# Minibinder swaps against a GNAT family acetyltransferase

The target was a GNAT family acetyltransferase.

Target sequence: MIRDLRLDDRNVFLSMVKDFYSSDAVAHSVDPQHFEATFAAAMEKSPFLRALMMEEEGKPAGYALLSFTYSNEAGGLVVLIEEVYLSEACRGMGYGHQFFEFLEQEYPSAKRFRLEARKQNENAIRLYQRLGYEVLDYLQMVKDA

Starting binder: GMLDVLRKILSFYKSIKPKDVSDEEAAALKTVVFSLNEYLVANFGALGGTADYKEILKIYQELTRILDAVREPKRQ

Predicted structure:
């Protein structure tokens, strides 16, 4: 079951986010104060962010963070899947597939769903390709302010 | 205008307990919330500093909290 993050999820959310940022899914360390700011933005219902809790039998199984933008190339709303995390006990049980089905049902007006995956994460990339995702052939570049 | 309509929509949904929102009312609320999200994202750059935009943002935030409460699974 997938639902919006609640105020009483704070401790479990922060624990899962810490685990995610300790994993091979992430290339860089992050100031833990960013996790607090993200939680606050989710509780305030920022239009740029949506935080979701994934549950199995009422118990936390994972989380997802979405962001939103407009793309002329896509012709409208783009849903960015910023992070998707499943606890170790819940991996490989079809919850990832259920999450992507949820997104398509939740955002029927979206023109593009976009995500990032590290090149070495071959299993995740194969899943995304089975779900209809294709490599977007652009180099990503950043400059931190 | 748009803001007067949104104020009336907010007032209506605040007057109803989430459990008492009908399926038709929940679908309409979802449409409004998702449309407002798209508007706020698309117009942030041009209008984000305006008083009207800021009020629309507040209405969106309140309606989203109501929608989340309406959409929670029943456990009775």
């Amino acid at each position: 079951m997938i639902r919006d993050l609640r105020l009483d999820d704070r401790n479990v959310f922060l624990s899962m986010v810490k685990d995610f940022y300790s994993s091979d899914a992430v290339a860089h360390s992050v100031d833990p104060q960013h996790f607090e700011a993200t939680f606050a933005a989710a509780m305030e219902k920022s239009p740029f962010l949506r935080a979701l809790m994934m549950e199995e039998e009422g118990k936390p199984a994972g989380y997802a963070l979405l962001s939103f933008t407009y793309s002329n190339e896509a012709g409208g709303l783009v849903v960015l899947i910023e992070e998707v995390y499943l606890s170790e006990a819940c991996r490989g049980m079809g919850y990832g597939h259920q999450f992507f089905e949820f997104l398509e049902q939740e955002y029927p007006s979206a023109k593009r769903f976009r995500l990032e995956a590290r090149k070495q994460n071959e299993n995740a990339i194969r899943l995304y390709q089975r779900l209809g995702y294709e490599v977007l052939d652009y180099l990503q570049m950043v400059k931190d302010a | 205008g748009m803001l007067d309509v949104l104020r009336k929509i907010l007032s209506f949904y605040k007057s109803i307990k989430p459990k008492d929102v009908s399926d038709e009312e929940a679908a309409a609320l979802k449409t409004v919330v998702f449309s407002l999200n798209e508007y706020l994202v698309a117009n942030f750059g041009a209008l984000g500093g305006t008083a009207d935009y800021k009020e629309i943002l507040k209405i969106y935030q309140e309606l989203t909290r109501i929608l989340d409460a309406v959409r929670e699974p029943k456990r009775q």

All structures and outcomes here came from computational prediction, and real binding may differ.

## Binder helices 2 and 3

The first design combined E38D and Y60R, and was a far poorer predicted binder than the starting sequence, which served as the reference. Binder E38 had hydrogen-bonded to target S109 and rested against L77, while binder Y60 lay against target P47. The variant could not be placed reliably. A shortened acid or the loss of a ring beside proline could each have been responsible.

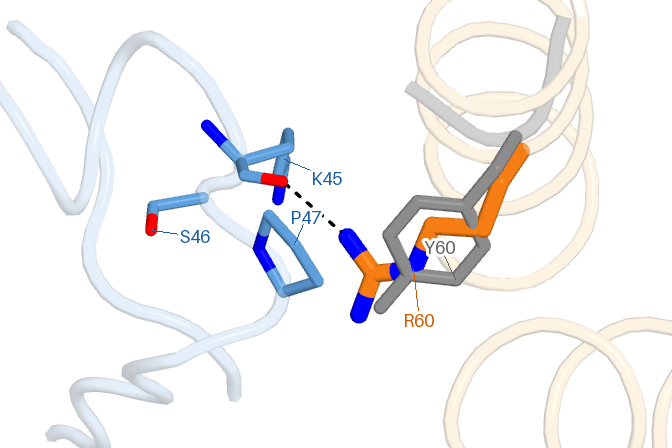
Y60R near target K45, S46 and P47, with the old side chain in gray, the new one in orange and target residues in blue. Only one of the repeated predictions is pictured each time, with dashes for its possible hydrogen bonds; only those that persist from model to model count as bonds in the text.

With F44V and D68Q, predicted affinity fell. Binder F44 had contacted target F48, and binder D68 had formed a salt bridge with target K45 despite lying near the like-charged D4. The swaps removed an aromatic ring and a negative charge together, and the binding position became uncertain.

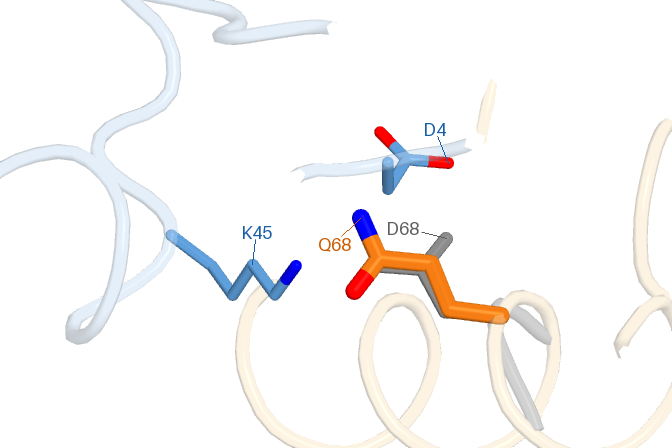
D68Q near target D4 and K45, with the variant overlaid on the earlier design's pose.

## The patch at target E106 and Y107

F34R alone reduced predicted binding. The phenylalanine, on binder helix 2, had lain against target E106 and Y107. Arginine can in principle pair with glutamate, but this design gave no dependable model in which to look for such a pair.

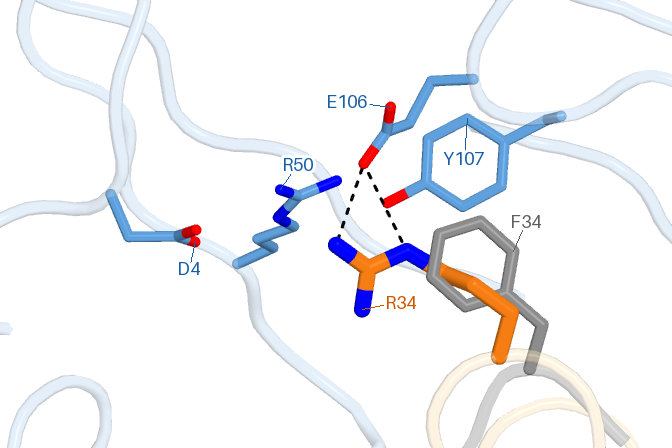
F34R among target D4, R50, E106 and Y107.

Pairing F34L with R75N also gave a poorer predicted binder, whose placement was unresolved. Leucine kept binder position 34 hydrophobic but lacked the flat ring that had met target Y107. Binder R75, near the C-terminus, had made no consistent contact to lose.

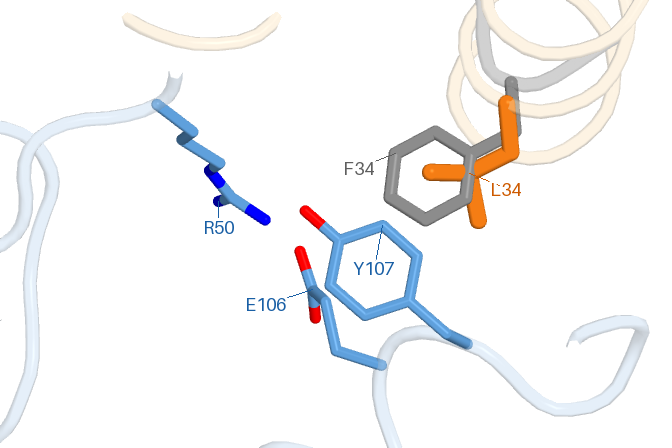
F34L beside target R50, E106 and Y107.

## The faces opposite target K45 and E106

Predicted affinity fell with T64L. The threonine, on binder helix 3, had sat against target K45. A larger, wholly nonpolar side chain may have fitted poorly beside the lysine, although the model was too uncertain to show this.

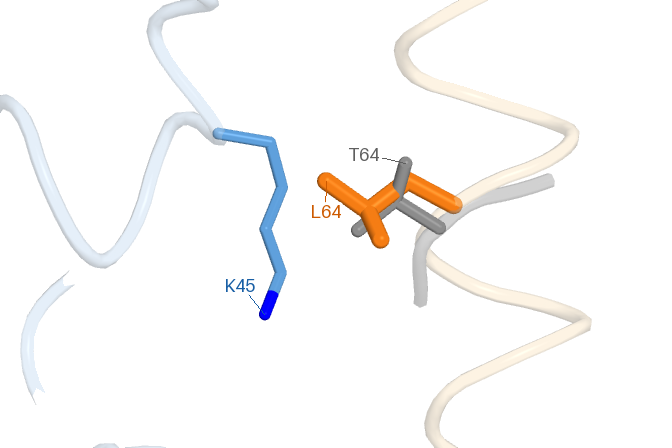
T64L beside target K45.

The design carrying Y60H and Q61P was a poorer predicted binder and had no well-defined position on the target. Histidine offered a smaller ring to target P47. Proline removed the side chain through which binder Q61 had contacted target K45 and hydrogen-bonded to the E44 backbone, and it may also have distorted helix 3.

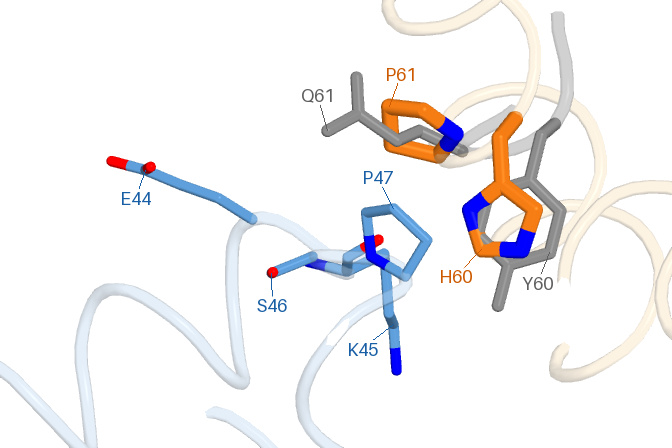
Y60H and Q61P along target E44, K45, S46 and P47.

F34L, this time alone, reduced predicted binding and again left the placement in doubt. R75N was therefore not needed for the earlier decline. Hydrophobicity by itself apparently did not replace the phenylalanine's fit against target E106 and Y107.

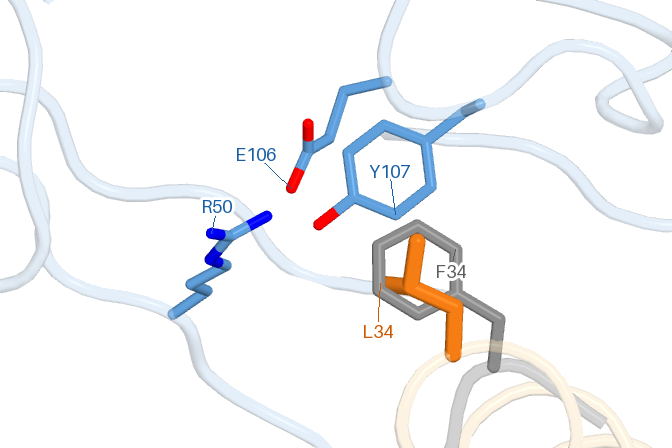
F34L as a single swap near target R50, E106 and Y107.

Together, D68R and R71W lowered predicted affinity. Binder D68 had paired with target K45, and binder R71 with target E106. Charge reversal at one site and a bulky neutral ring at the other ruled out both salt bridges, and no trustworthy arrangement emerged.

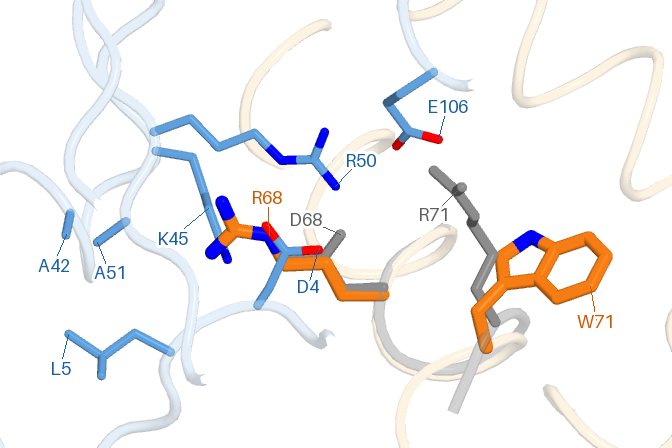
D68R and R71W near target D4, K45, R50 and E106, with the variant overlaid on the earlier design's pose.

Predicted binding was reduced by Y60Q with R65M. Glutamine took away the ring beside target P47, and methionine could not donate the hydrogen bond that binder R65 had made to the target's E44 backbone. The resulting model was unreliable and did not distinguish the two effects.

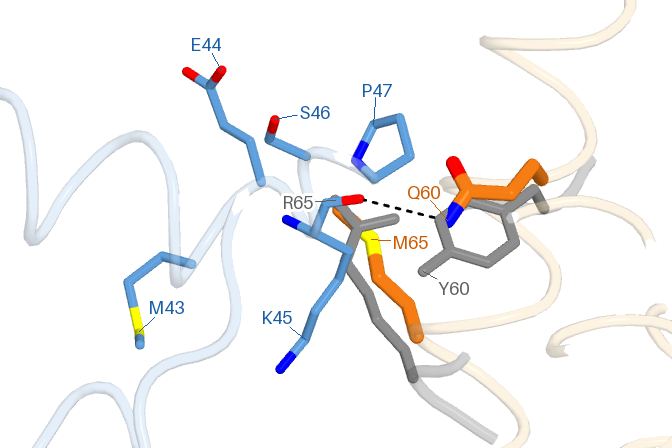
R65M and Y60Q along the target stretch from M43 to P47.

S11A with R65H left predicted binding essentially unchanged, and neither swap was kept. Binder position 11, on helix 1, had no lasting target contact with either residue. H65 still touched target K45 and hydrogen-bonded to the backbone of M43 instead of E44, so one backbone bond may have substituted for the other.

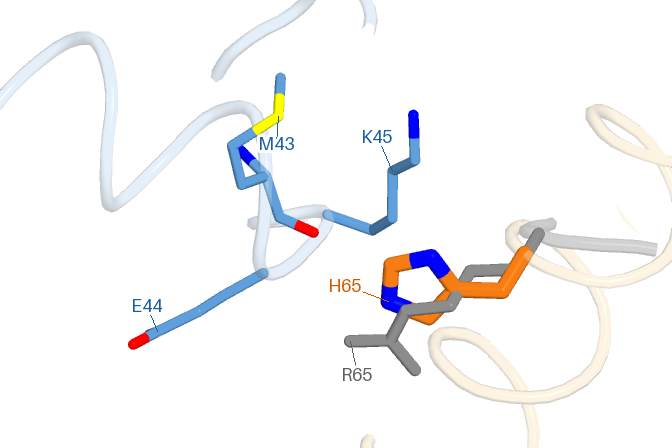
R65H beside target M43, E44 and K45.

Q61A combined with R71I produced a poorer predicted binder that could not be docked with confidence. Alanine lacked the amide that had bonded to the target's E44 backbone, and isoleucine lacked the charge that had paired with target E106. Either loss could have mattered.

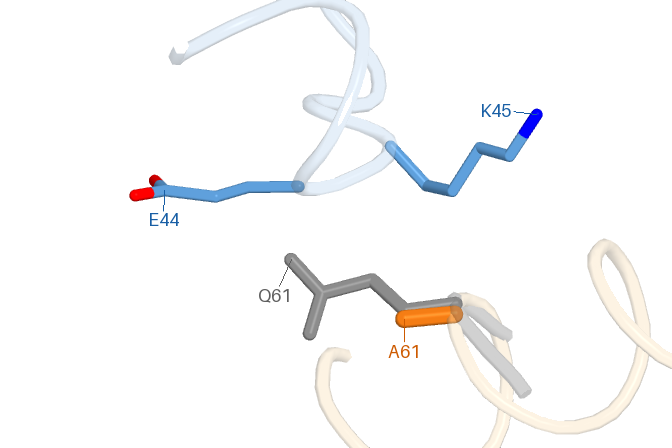
Q61A beside target E44 and K45.

## Around the target loop from K45 to F48

With F44H and D68E, predicted affinity rose, and this design became the reference. Binder H44 retained the contact with target F48. Binder E68 kept the salt bridge to target K45 and now also lay against that lysine, while remaining near D4. Elsewhere, binder A42 gained contact with target Y70. Glutamate's extra reach may have helped, but neither swap was tested alone.

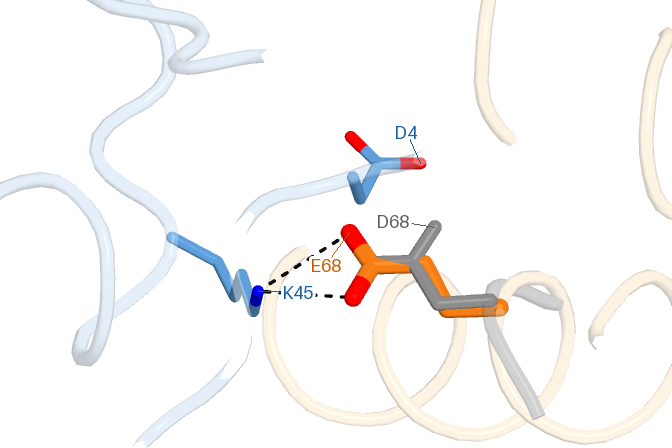
D68E near target D4 and K45.

N37Q gave a far better predicted binder and was carried into the new reference. The asparagine, on binder helix 2, had only grazed target P47 and F68. Glutamine settled against both and hydrogen-bonded to the P47 backbone. Its additional methylene probably brought the amide within bonding distance while filling the space beside the two rings.

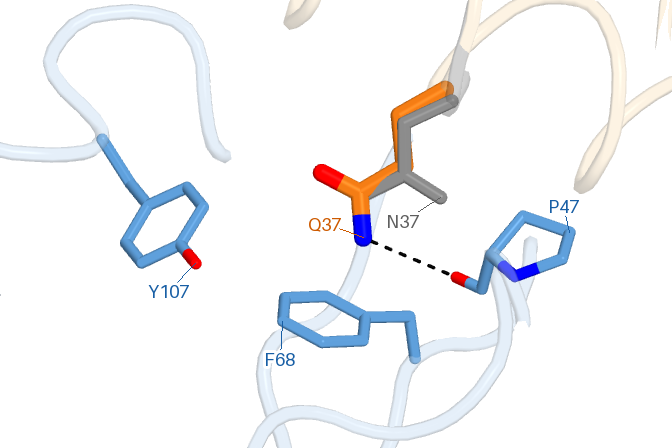
N37Q among target P47, F68 and Y107.

After H44E, predicted affinity stayed about level, and the reference kept histidine. Glutamate contacted target F48 as histidine had, suggesting that binder position 44 did not require a ring in this background.

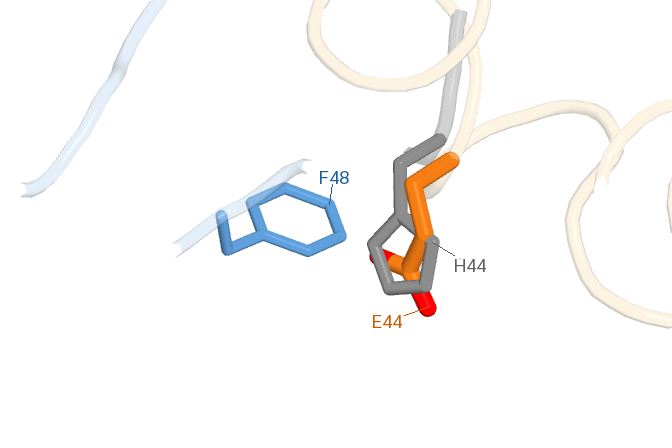
H44E beside target F48.

## Binder helix 3, its C-terminal end and position 34

The combination of Q61W and R75E sharply reduced predicted binding. Binder W61 retained a hydrogen bond to the target's E44 backbone and lay against E44 and K45, but neighbouring binder R65 lost its own bond to that backbone, possibly through crowding. Binder R75 had touched target R6 in the reference, whereas E75 made no stable contact despite its complementary charge. The separate effects were unresolved.

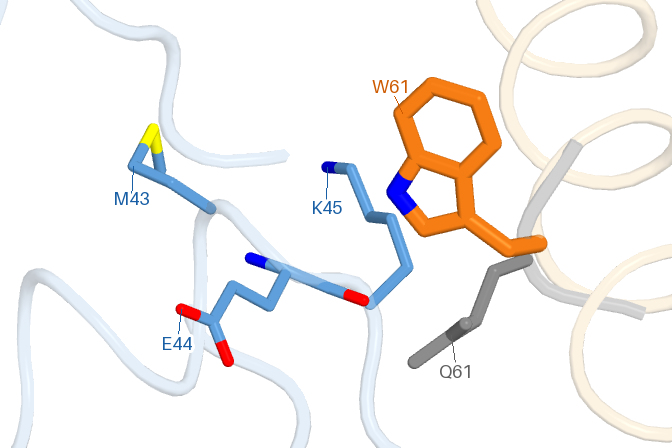
Q61W beside target M43, E44 and K45.

F34R with P73A improved predicted binding, and both swaps entered the reference. Binder R34 preserved the contact with target Y107 and engaged E106 through a salt bridge and a backbone hydrogen bond, despite the nearby positive charge of target R50. Binder K30 gained contact with target E106 and a hydrogen bond to the Q105 backbone. Binder A73 lost the proline's contact with target M1, which binder R75 now touched.

Because F34R alone had lowered predicted affinity in the starting sequence, this gain could not be assigned to arginine alone. P73A or the swaps adopted in between may have allowed these contacts to form.

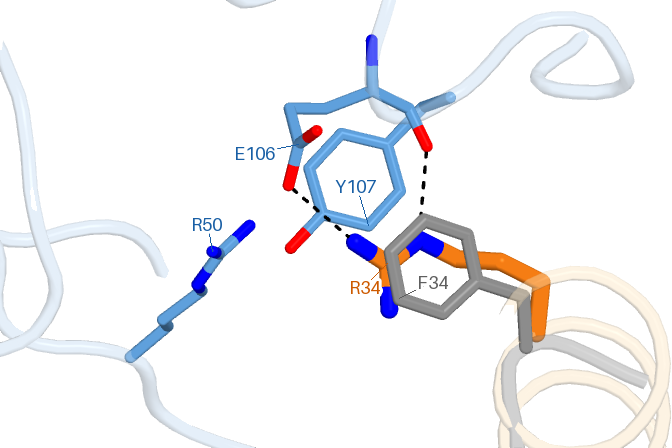
F34R among target R50, E106 and Y107.

On its own, Y60Q caused a large fall in predicted affinity. Glutamine only brushed target K45 and P47, and adjacent binder Q61 lost its contact with K45. The tyrosine's broad ring probably supplied a surface for the target proline, a reading consistent with the earlier designs containing arginine, histidine or glutamine here.

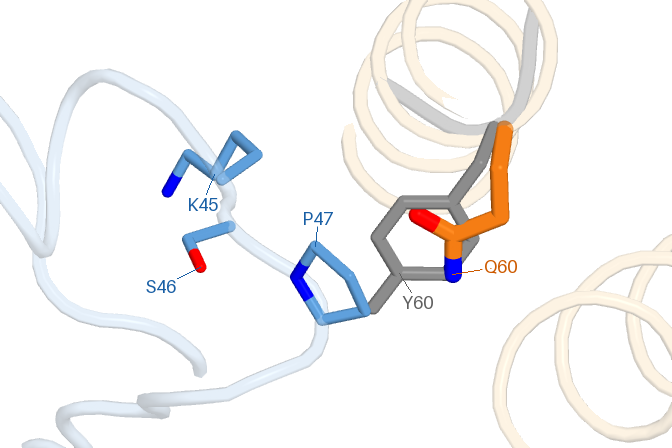
Y60Q near target K45, S46 and P47.

## Binder helix 2 opposite target Y70

A42L made the design a poorer predicted binder. Leucine touched target Y70 just as alanine had, so the contacts did not explain the decline. The site may have had little room for a larger side chain.

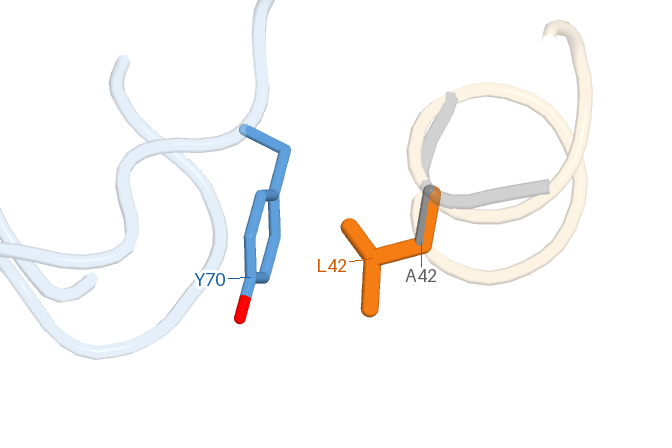
A42L beside target Y70.

Predicted binding was greatly reduced by A42P with Y53D. Binder P42 still met target Y70, but binder V41 no longer did, perhaps because proline disturbed helix 2. On helix 3, binder Y53 had made only marginal contact with target F48, and D53 made none consistently. Either swap could have contributed.

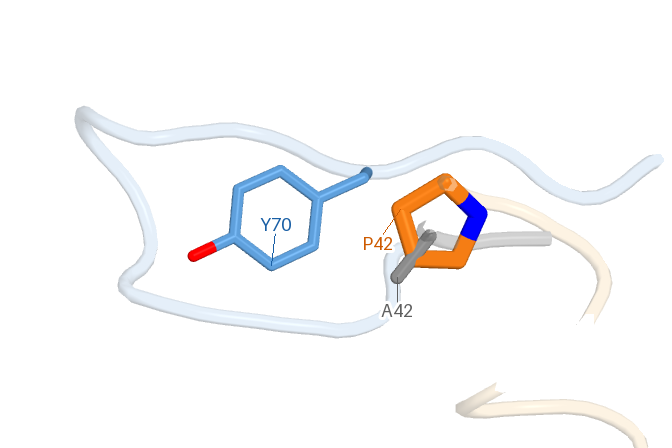
A42P beside target Y70.

## The resulting interface

The best design overall carried F34R, N37Q, F44H, D68E and P73A. It was a far better predicted binder than the start, and its interface was modelled with confidence.

Final binder: GMLDVLRKILSFYKSIKPKDVSDEEAAALKTVVRSLQEYLVANHGALGGTADYKEILKIYQELTRILEAVREAKRQ

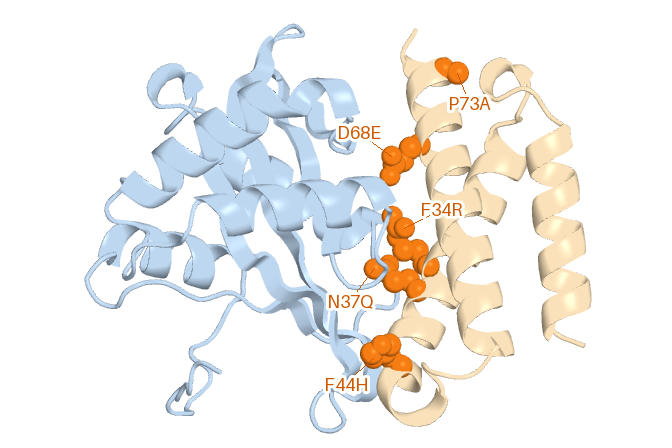
The whole final complex, with the target in pale blue, the binder in pale orange and side chains that differ from the start as orange spheres.

The predictions favored close coverage of target P47. The clearest evidence supported binder Q37, an amide long enough to reach the P47 backbone, and the large aromatic ring of binder Y60. Binder L40 and L57 added hydrophobic contact with the proline, and V41 met target P47, F48, F68, T69, Y70 and L77, although these three binder residues were never varied. Small alanine was preferred at binder position 42, whereas position 44 accepted histidine or glutamate.

Around this centre, the predictions favored polar partners. Binder Q61 and R65 hydrogen-bonded to the target's E44 backbone, and T64 and the acidic E68 met target K45. Binder K30, R34 and R71 gathered around target E106, with arginine at 34 favored only in the later background. Binder E38 bonded to target S109, and binder E72 paired with target R6.

Single swaps argued against leucine at binder positions 34, 42 and 64, and against glutamine at 60. Paired swaps suggested, less firmly, avoiding proline at 42 or 61, tryptophan at 61, and loss of the charges at 68 and 71.